# Reshaping a minibinder against molybdopterin converting factor

The target is molybdopterin converting factor from Ignicoccus.

Target sequence: MKVKVRFYAYLREKIKEKDEFECDCKTAKELFEELLRRYPELQREREEYKDSGLELGVLINGRDWRHLGEIEGDEVKVSVFPPAAGG

Starting minibinder: GVKVELSKEPDVPVLKLTDDEGREVELFIVEDPLSRTIIVVFGNNVWRITYKKKDRKSASVQRAKSRVTRKVAKISPALGKALKKFLAQQ

Predicted structure:
Amino acid sequence: MKVKVRFYAYLREKIKEKDEFECDCKTAKELFEELLRRYPELQREREEYKDSGLELGVLINGRDWRHLGEIEGDEVKVSVFPPAAGG
Amino acid sequence: GVKVELSKEPDVPVLKLTDDEGREVELFIVEDPLSRTIIVVFGNNVWRITYKKKDRKSASVQRAKSRVTRKVAKISPALGKALKKFLAQQ
Repeated sequence: MKVKVRFYAYLREKIKEKDEFECDCKTAKELFEELLRRYPELQREREEYKDSGLELGVLINGRDWRHLGEIEGDEVKVSVFPPAAGG
Repeated sequence: GVKVELSKEPDVPVLKLTDDEGREVELFIVEDPLSRTIIVVFGNNVWRITYKKKDRKSASVQRAKSRVTRKVAKISPALGKALKKFLAQQ
């Protein structure tokens, strides 16, 4: 499975704007964990905000990863947002 | 003005607003059966407005929308005005 990822807000500077990689991930949870392994900056963001209740935003094909099970298709598109308080 | 781009593609924002100086606001909408989250990206900032669909017109949701539009308008009045118009429809 080919993954195309985009990072938004200040993650563009901390990591990069976009990247591509291949993954044997079959589930949204596996893909999320692969993102954390590949981009250690994301784990640091989670740790920094762990007491706030704020979490990374991760959309897989436009949908929240936490509501997804198996991923279908040869290509998947991911959007990553930093932890932040919403309005 | 403000350039307005709309999309239904899953890998791009549903709305991108660009002012005459090239500054961009990007919106993503995440739907759940009972709730909706609007993600607003502007430069290094991200804001989330999450509400139950039955509470869409509540004062608290309106205050959250106003807070985000004011933060955008502080840097770009044109983008703030355009964002306010779009958020009023959400």

All structures and binding effects described here are predicted by computer, not measured in a laboratory.

## The loop beside the target's Lys77

The first swap, D11E, lengthens the binder's Asp11, a loop residue that rests against the target's Lys77 and forms a salt bridge with it. The predicted affinity of this variant, set against the starting design, comes out ahead, and it becomes the parent, the design on which further swaps are made. Glu11 keeps both contacts, while the binder's Arg48 gains contacts with the target's Ala84 and Ala85. The extra methylene may let the salt bridge form with less strain.

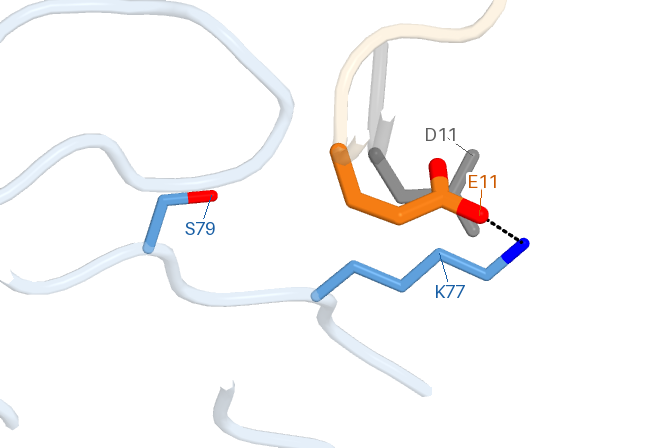
D11E near the target's Lys77 and Ser79, with the old side chain in gray, the new one in orange and target residues in blue. The close-ups each come from a single predicted structure, whose polar contacts are dashed; the text follows the consensus of the predictions, so the two can differ.

The next variant pairs E11D, shortening the residue bridged to Lys77, with P13V, replacing a proline that grazes the target's Tyr8. Where these swaps are made, predicted affinity falls steeply, so the parent stays. The binder shifts, the Lys77 bridge disappears, and its Val41 leaves the target's Phe81. Losing both glutamate's reach and proline's rigidity may unsettle the loop, though their effects cannot be separated.

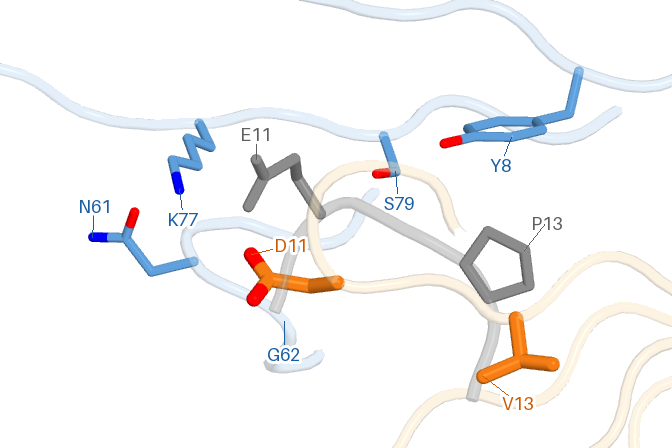
E11D and P13V with the target's Tyr8, Asn61 and Lys77.

## The sheet over the target's Phe81 and Pro82, and its surroundings

V41A trims a valine in the binder's fourth strand that nestles against the target's Tyr8, Ala9 and Phe81. The variant is expected to lose much of its affinity and is dropped. Ala41 only brushes Ala9, and nearby binder residues lose contacts too. Valine's two methyl groups probably fill a hydrophobic space that alanine leaves empty.

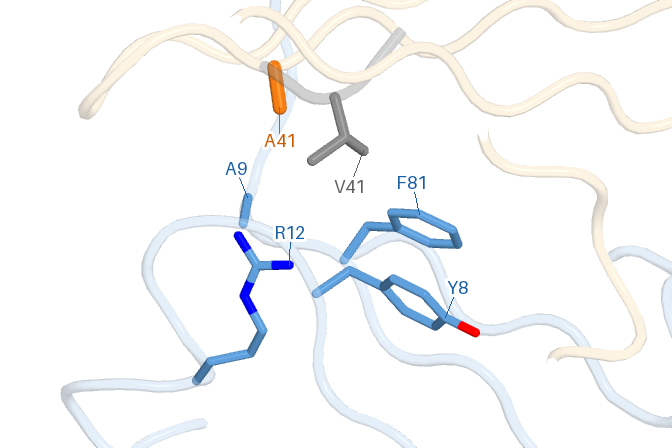
V41A with the target's Tyr8, Ala9 and Phe81.

L15V changes a strand residue with no lasting target contact, while V46A shortens one lying against the target's Ala9, Pro82 and Ala84. Set against the parent, this variant comes out ahead in computed affinity, and both swaps carry forward. Val15 stays off the target, and Ala46 retains only Pro82. The contacts do not explain the gain, and neither swap can be credited alone.

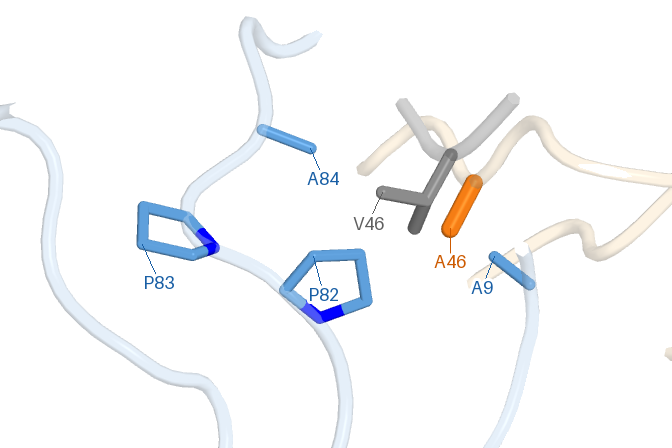
V46A with the target's Ala9, Pro82 and Ala84.

E9W and A64Y put aromatic rings at a loop position and a helix position, neither steadily touching the target in the parent. With these swaps, modelled affinity slips, and the parent is retained. Trp9 lies against the target's Lys4, Arg6 and Lys77, while Tyr64 finds no partner. Tryptophan often pairs well with such cationic side chains, so the contacts give no clear reason for the loss.

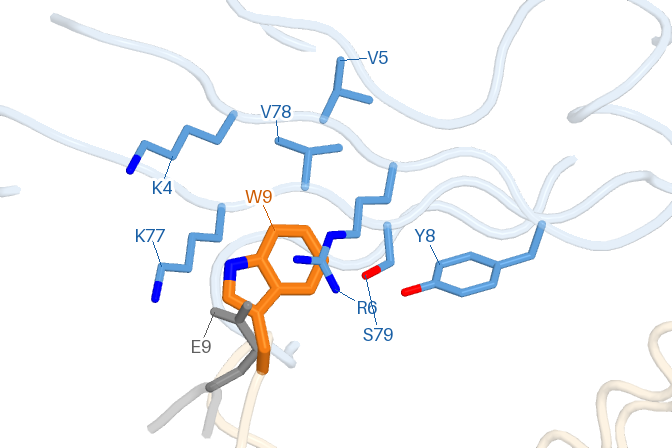
E9W with the target's Lys4, Arg6 and Lys77.

E11S comes with R48T. In this parent the binder's Glu11 has no steady partner, while its Arg48 hydrogen-bonds to the target backbone at Glu55 and Pro82. The variant is predicted to keep about the parent's affinity and is not adopted. Ser11 hydrogen-bonds to the target's Gly62, Lys77 and Ser79, whereas Thr48 only skims target residues Ala84 to Gly86. A gain in the loop may offset a loss on the strand.

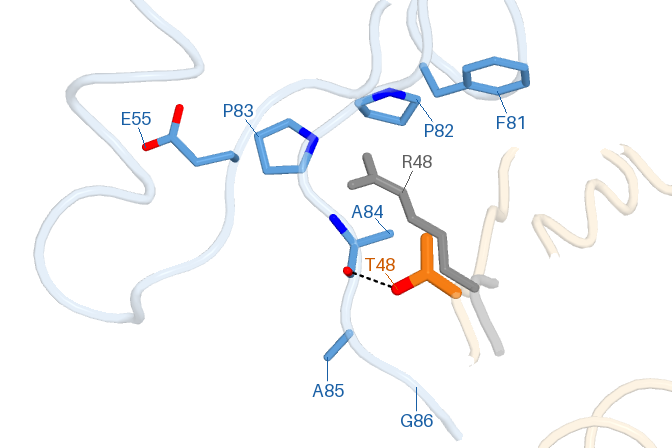
R48T with the target's Glu55, Pro82 and Ala84 to Gly86.

E31M replaces a glutamate in glancing contact with the target's Arg63, and A46G removes the methyl group resting on the target's Pro82. In predicted affinity the pair comes out far behind the parent and is discarded. Met31 remains marginal, while Gly46 trades the Pro82 packing for a backbone hydrogen bond with the target's Ala85. Glycine may also loosen the strand, although methionine could share the blame.

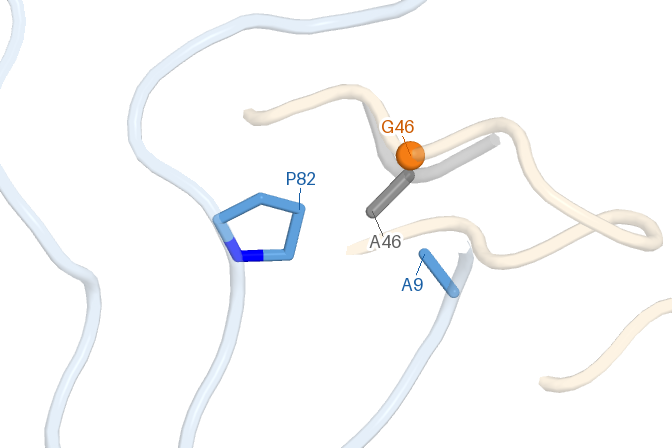
A46G with the target's Ala9 and Pro82.

R48E reverses the charge of the arginine that bonds to the target backbone at Glu55 and Pro82. Where this swap is made, computed affinity drops sharply, so Arg48 stays. Glu48 makes only a backbone hydrogen bond with the target's Ala85. A carboxylate cannot donate to backbone carbonyls and may be repelled by Glu55. Since threonine is tolerated alongside E11S, the negative charge probably adds to the cost.

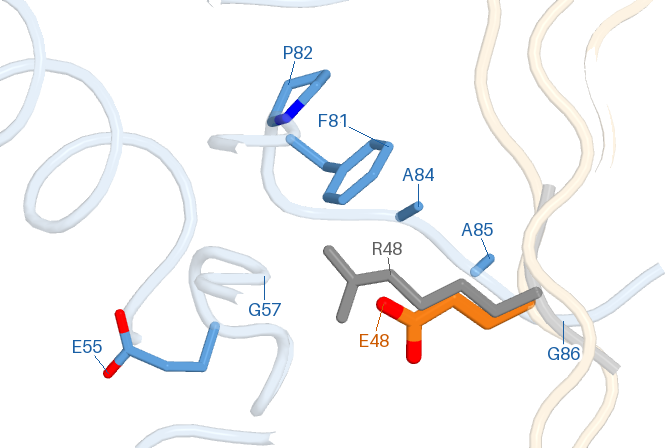
R48E with the target's Glu55, Pro82 and Ala85.

E11S, V41I, N44Y and R48N arrive together. Glu11 has no stable contact; on the target, Val41 touches Tyr8 and Phe81, Asn44 packs and pairs backbones with Tyr10, and Arg48 bonds to Glu55 and Pro82. The variant is expected to roughly match the affinity of the parent, which remains in place.

Ser11 again bonds to the target backbone, Ile41 keeps both aromatic contacts, and Tyr44 holds Tyr10 while reaching the target's Glu13. Asn48 pairs backbones with the target's Ala85 and Gly86. Isoleucine seems to preserve valine's hydrophobic role, though gains and losses could be cancelling.

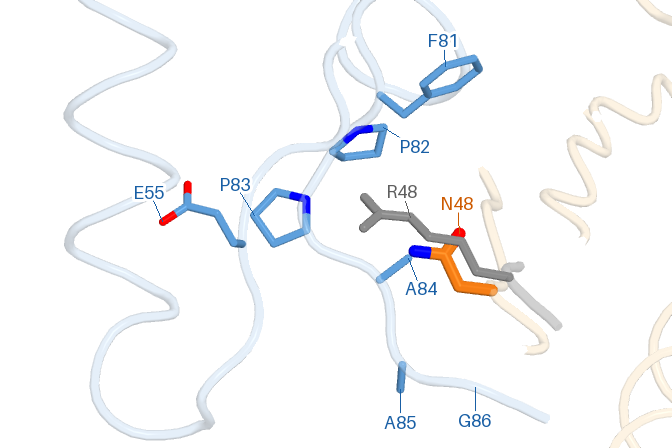
R48N with the target's Glu55, Pro82, Ala85 and Gly86.

## The face formed by the target's Leu59 and Tyr8

V30F enlarges a valine in the binder's third strand that sits on the target's Leu59. Its predicted affinity, set against the parent, comes out far behind, and valine stays. Phe30 still touches Leu59, but the binder's Arg48 loses its Pro82 bond and approaches the target's similarly charged Arg66. The ring may be too bulky to let the sheet settle as before.

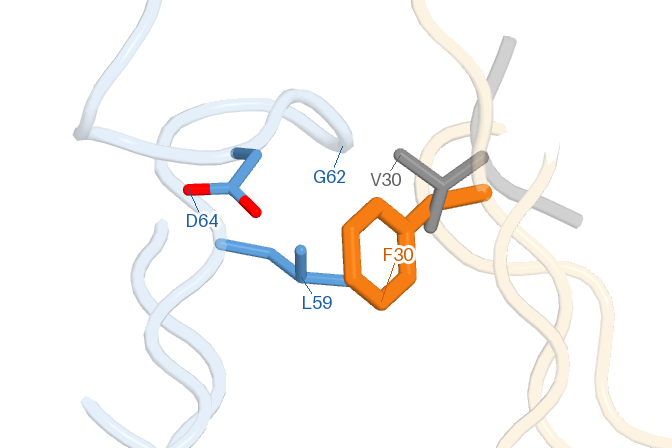
V30F with the target's Leu59, Gly62 and Asp64.

The next variant combines E11N, V12E, V30D and S60R. Val30 rests on the target's Leu59, Val12 grazes its Gly62, and Glu11 and Ser60 lack steady partners. With these swaps, modelled affinity is roughly preserved, and the parent is kept.

Asp30 leaves Leu59 for a salt bridge with the target's Arg63 and a bond to the backbone of its Asp64, whose negative charge also lies close. Asn11 engages the target's Arg6, Tyr8 and Lys77, while Glu12 and Arg60 touch little or nothing. The new polar contacts may compensate for the lost packing.

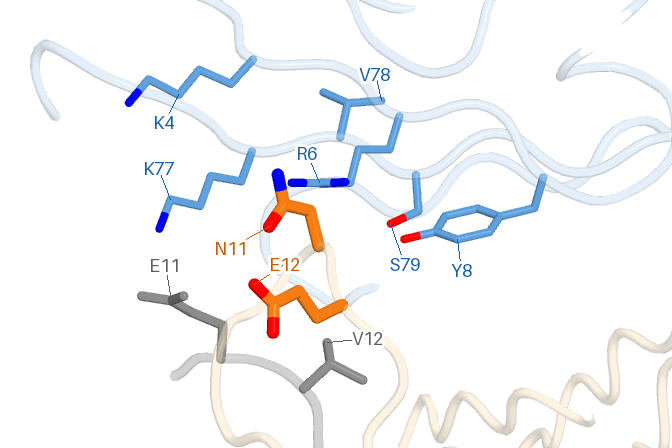
E11N and V12E with the target's Arg6, Tyr8 and Lys77, the old binder laid onto the new pose.

E9Q, V12I, F28R and I49L are made together. Of the old residues, only Phe28 is well seated, against the target's Tyr8 and Phe81; Val12 just brushes Gly62. The variant is predicted to lose a great deal of affinity and is set aside. No reliable bound arrangement emerges, so there are no new contacts to read. Burying arginine's charge may be costly, but the other swaps could contribute.

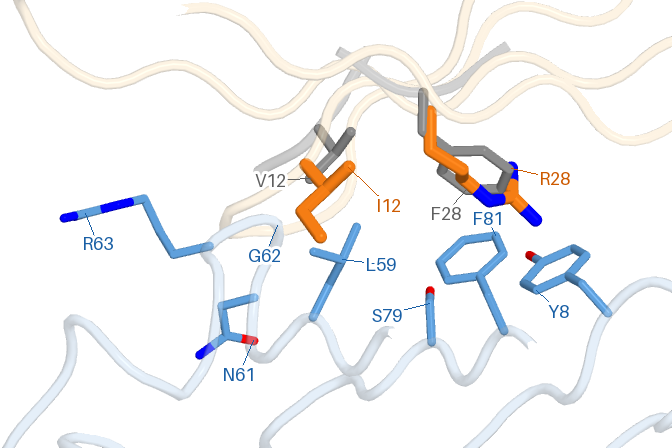
F28R and V12I laid onto the parent's pose, with the target's Tyr8, Gly62 and Phe81.

E11D shortens the currently unpartnered Glu11, and V41A trims the valine lying on the target's Tyr8 and Phe81. Against the parent, computed affinity comes out far behind, and neither swap is kept. The binder shifts and loses hydrogen bonds to the target's Tyr10 and Pro82, with Asp11 and Ala41 scarcely reaching the target. Given the result of V41A alone, lost packing at position 41 is the likely main cause.

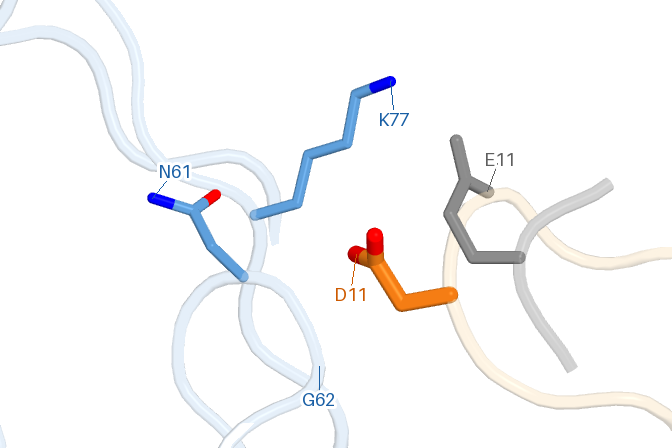
E11D with the target's Asn61, Gly62 and Lys77, the old binder laid onto the new pose.

E26Q neutralizes a glutamate salt-bridged to the target's Arg12, while V41K puts a charge where valine meets Tyr8 and Phe81. Where both are made, predicted affinity plunges, and the parent stands. The variant cannot be placed on the target with confidence. Lysine probably pays heavily to shed water in this hydrophobic spot, and giving up the salt bridge may add to the penalty.

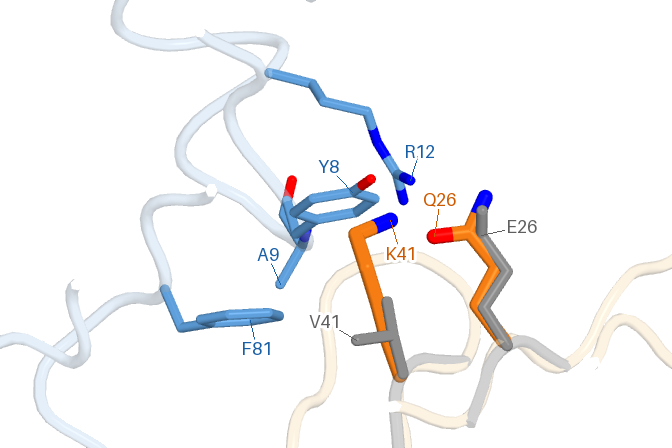
V41K and E26Q laid onto the parent's pose, with the target's Tyr8, Arg12 and Phe81.

P10G, V12L, V30A and A46V form the next variant. Pro10 has no regular contact; on the target, Val12 skims Gly62, Val30 sits on Leu59 and Ala46 on Pro82. The variant is expected to bind far more weakly and is dropped. Leu12 and Ala30 both touch Leu59, and Val46 adds the target's Ala84, but the binder moves, losing Val41's contact with Tyr8 and the hydrogen bonds to Tyr10 and Pro82. A looser loop and redistributed bulk may tilt the sheet.

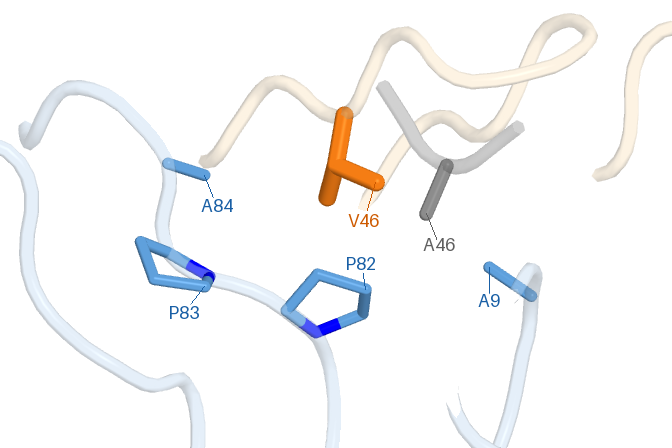
A46V with the target's Ala9, Pro82 and Ala84.

## The rim loops and their neighboring strands

V12E and D32Y change two loop residues that only graze the target, at Gly62 and His67 respectively. The predicted affinity of this variant comes out ahead, making it the new parent. Glu12 has no steady contact, but Tyr32 lies against the target's Asp64 and His67 and hydrogen-bonds to Asp64. A ring tipped with a hydroxyl suits this polar rim and plausibly explains the gain, although the swap is not tested alone.

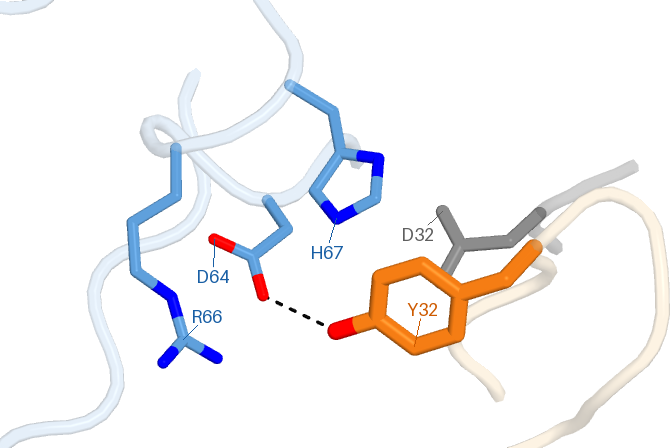
D32Y with the target's Asp64, Arg66 and His67.

N44H replaces the loop asparagine that leans on the target's Tyr10 and shares a backbone hydrogen bond with it. With this swap, computed affinity is about the same, and Asn44 stays. His44 keeps both contacts and adds packing and a hydrogen bond with the target's Glu13, as tyrosine does. That bond may be worth little because water competes for it.

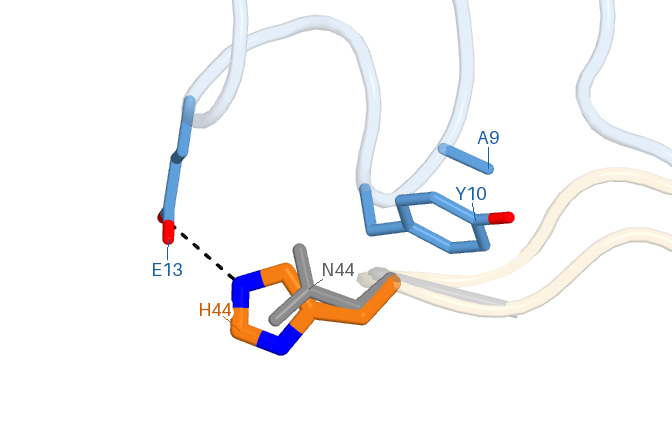
N44H with the target's Ala9, Tyr10 and Glu13.

E11G, V15L, L27V and F28S are combined. In this parent Glu11 again bridges to the target's Lys77, Phe28 lies against its Tyr8 and Phe81, and Val15 and Leu27 make no lasting contact. The variant is predicted to gain affinity, and all four swaps are kept.

Gly11 and Ser28 touch the target only lightly, and Leu15 and Val27 stay clear, but their neighbors change partners. The binder's Glu12 takes over the Lys77 bridge, Pro13 settles on Tyr8, and Glu26 switches from the target's Arg12 to Arg6. A flexible glycine and the room vacated by phenylalanine may let the loop reseat, though no single swap can be credited.

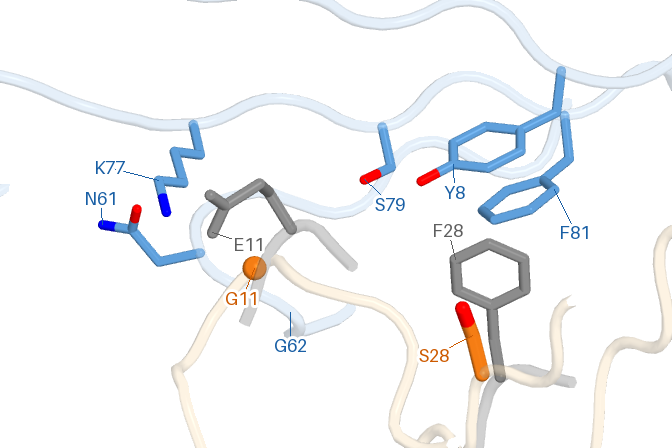
E11G and F28S with the target's Tyr8, Lys77 and Phe81.

## The whole interface

This last variant is the best overall, with predicted binding far better than the starting design's. It carries D11G, V12E, L27V, F28S, D32Y and V46A, with position 15 back at leucine.

Final minibinder: GVKVELSKEPGEPVLKLTDDEGREVEVSIVEYPLSRTIIVVFGNNAWRITYKKKDRKSASVQRAKSRVTRKVAKISPALGKALKKFLAQQ

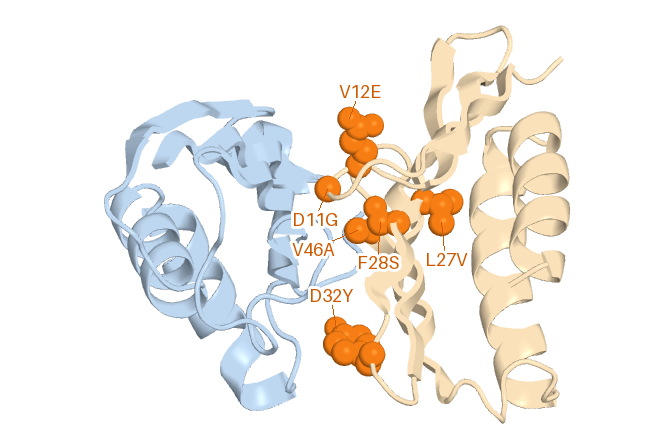
The final complex, with the target in pale blue, the binder in pale orange and side chains that differ from the start as orange spheres.

The predictions favor a center of modestly sized hydrophobic side chains: the binder's Val41 on the target's Tyr8, Ala9 and Phe81, Ile39 on Phe81, Val30 on Leu59 and Ala46 on Pro82. Alongside other swaps, isoleucine is tolerated at position 41 and aspartate at 30, and position 28 need not be aromatic.

Around that center, they favor tyrosine at binder position 32 against the target's Asp64 and His67, a glutamate at 11 or 12 within reach of Lys77, proline at 13 beside Tyr8, and Glu26 near a target arginine. The binder's Asn44 and Arg48 hydrogen-bond to the target backbone, and both positions accept some neutral polar replacements.

The clearest things to avoid are alanine at binder position 41, phenylalanine at 30 and glutamate at 48. Lysine at 41, glycine at 46 and arginine at 28 are also suspect, though each appears only in combination. Added contacts alone do not ensure better predicted binding, and several large losses coincide with a disturbed fit over the target's Tyr8, Phe81 and Pro82.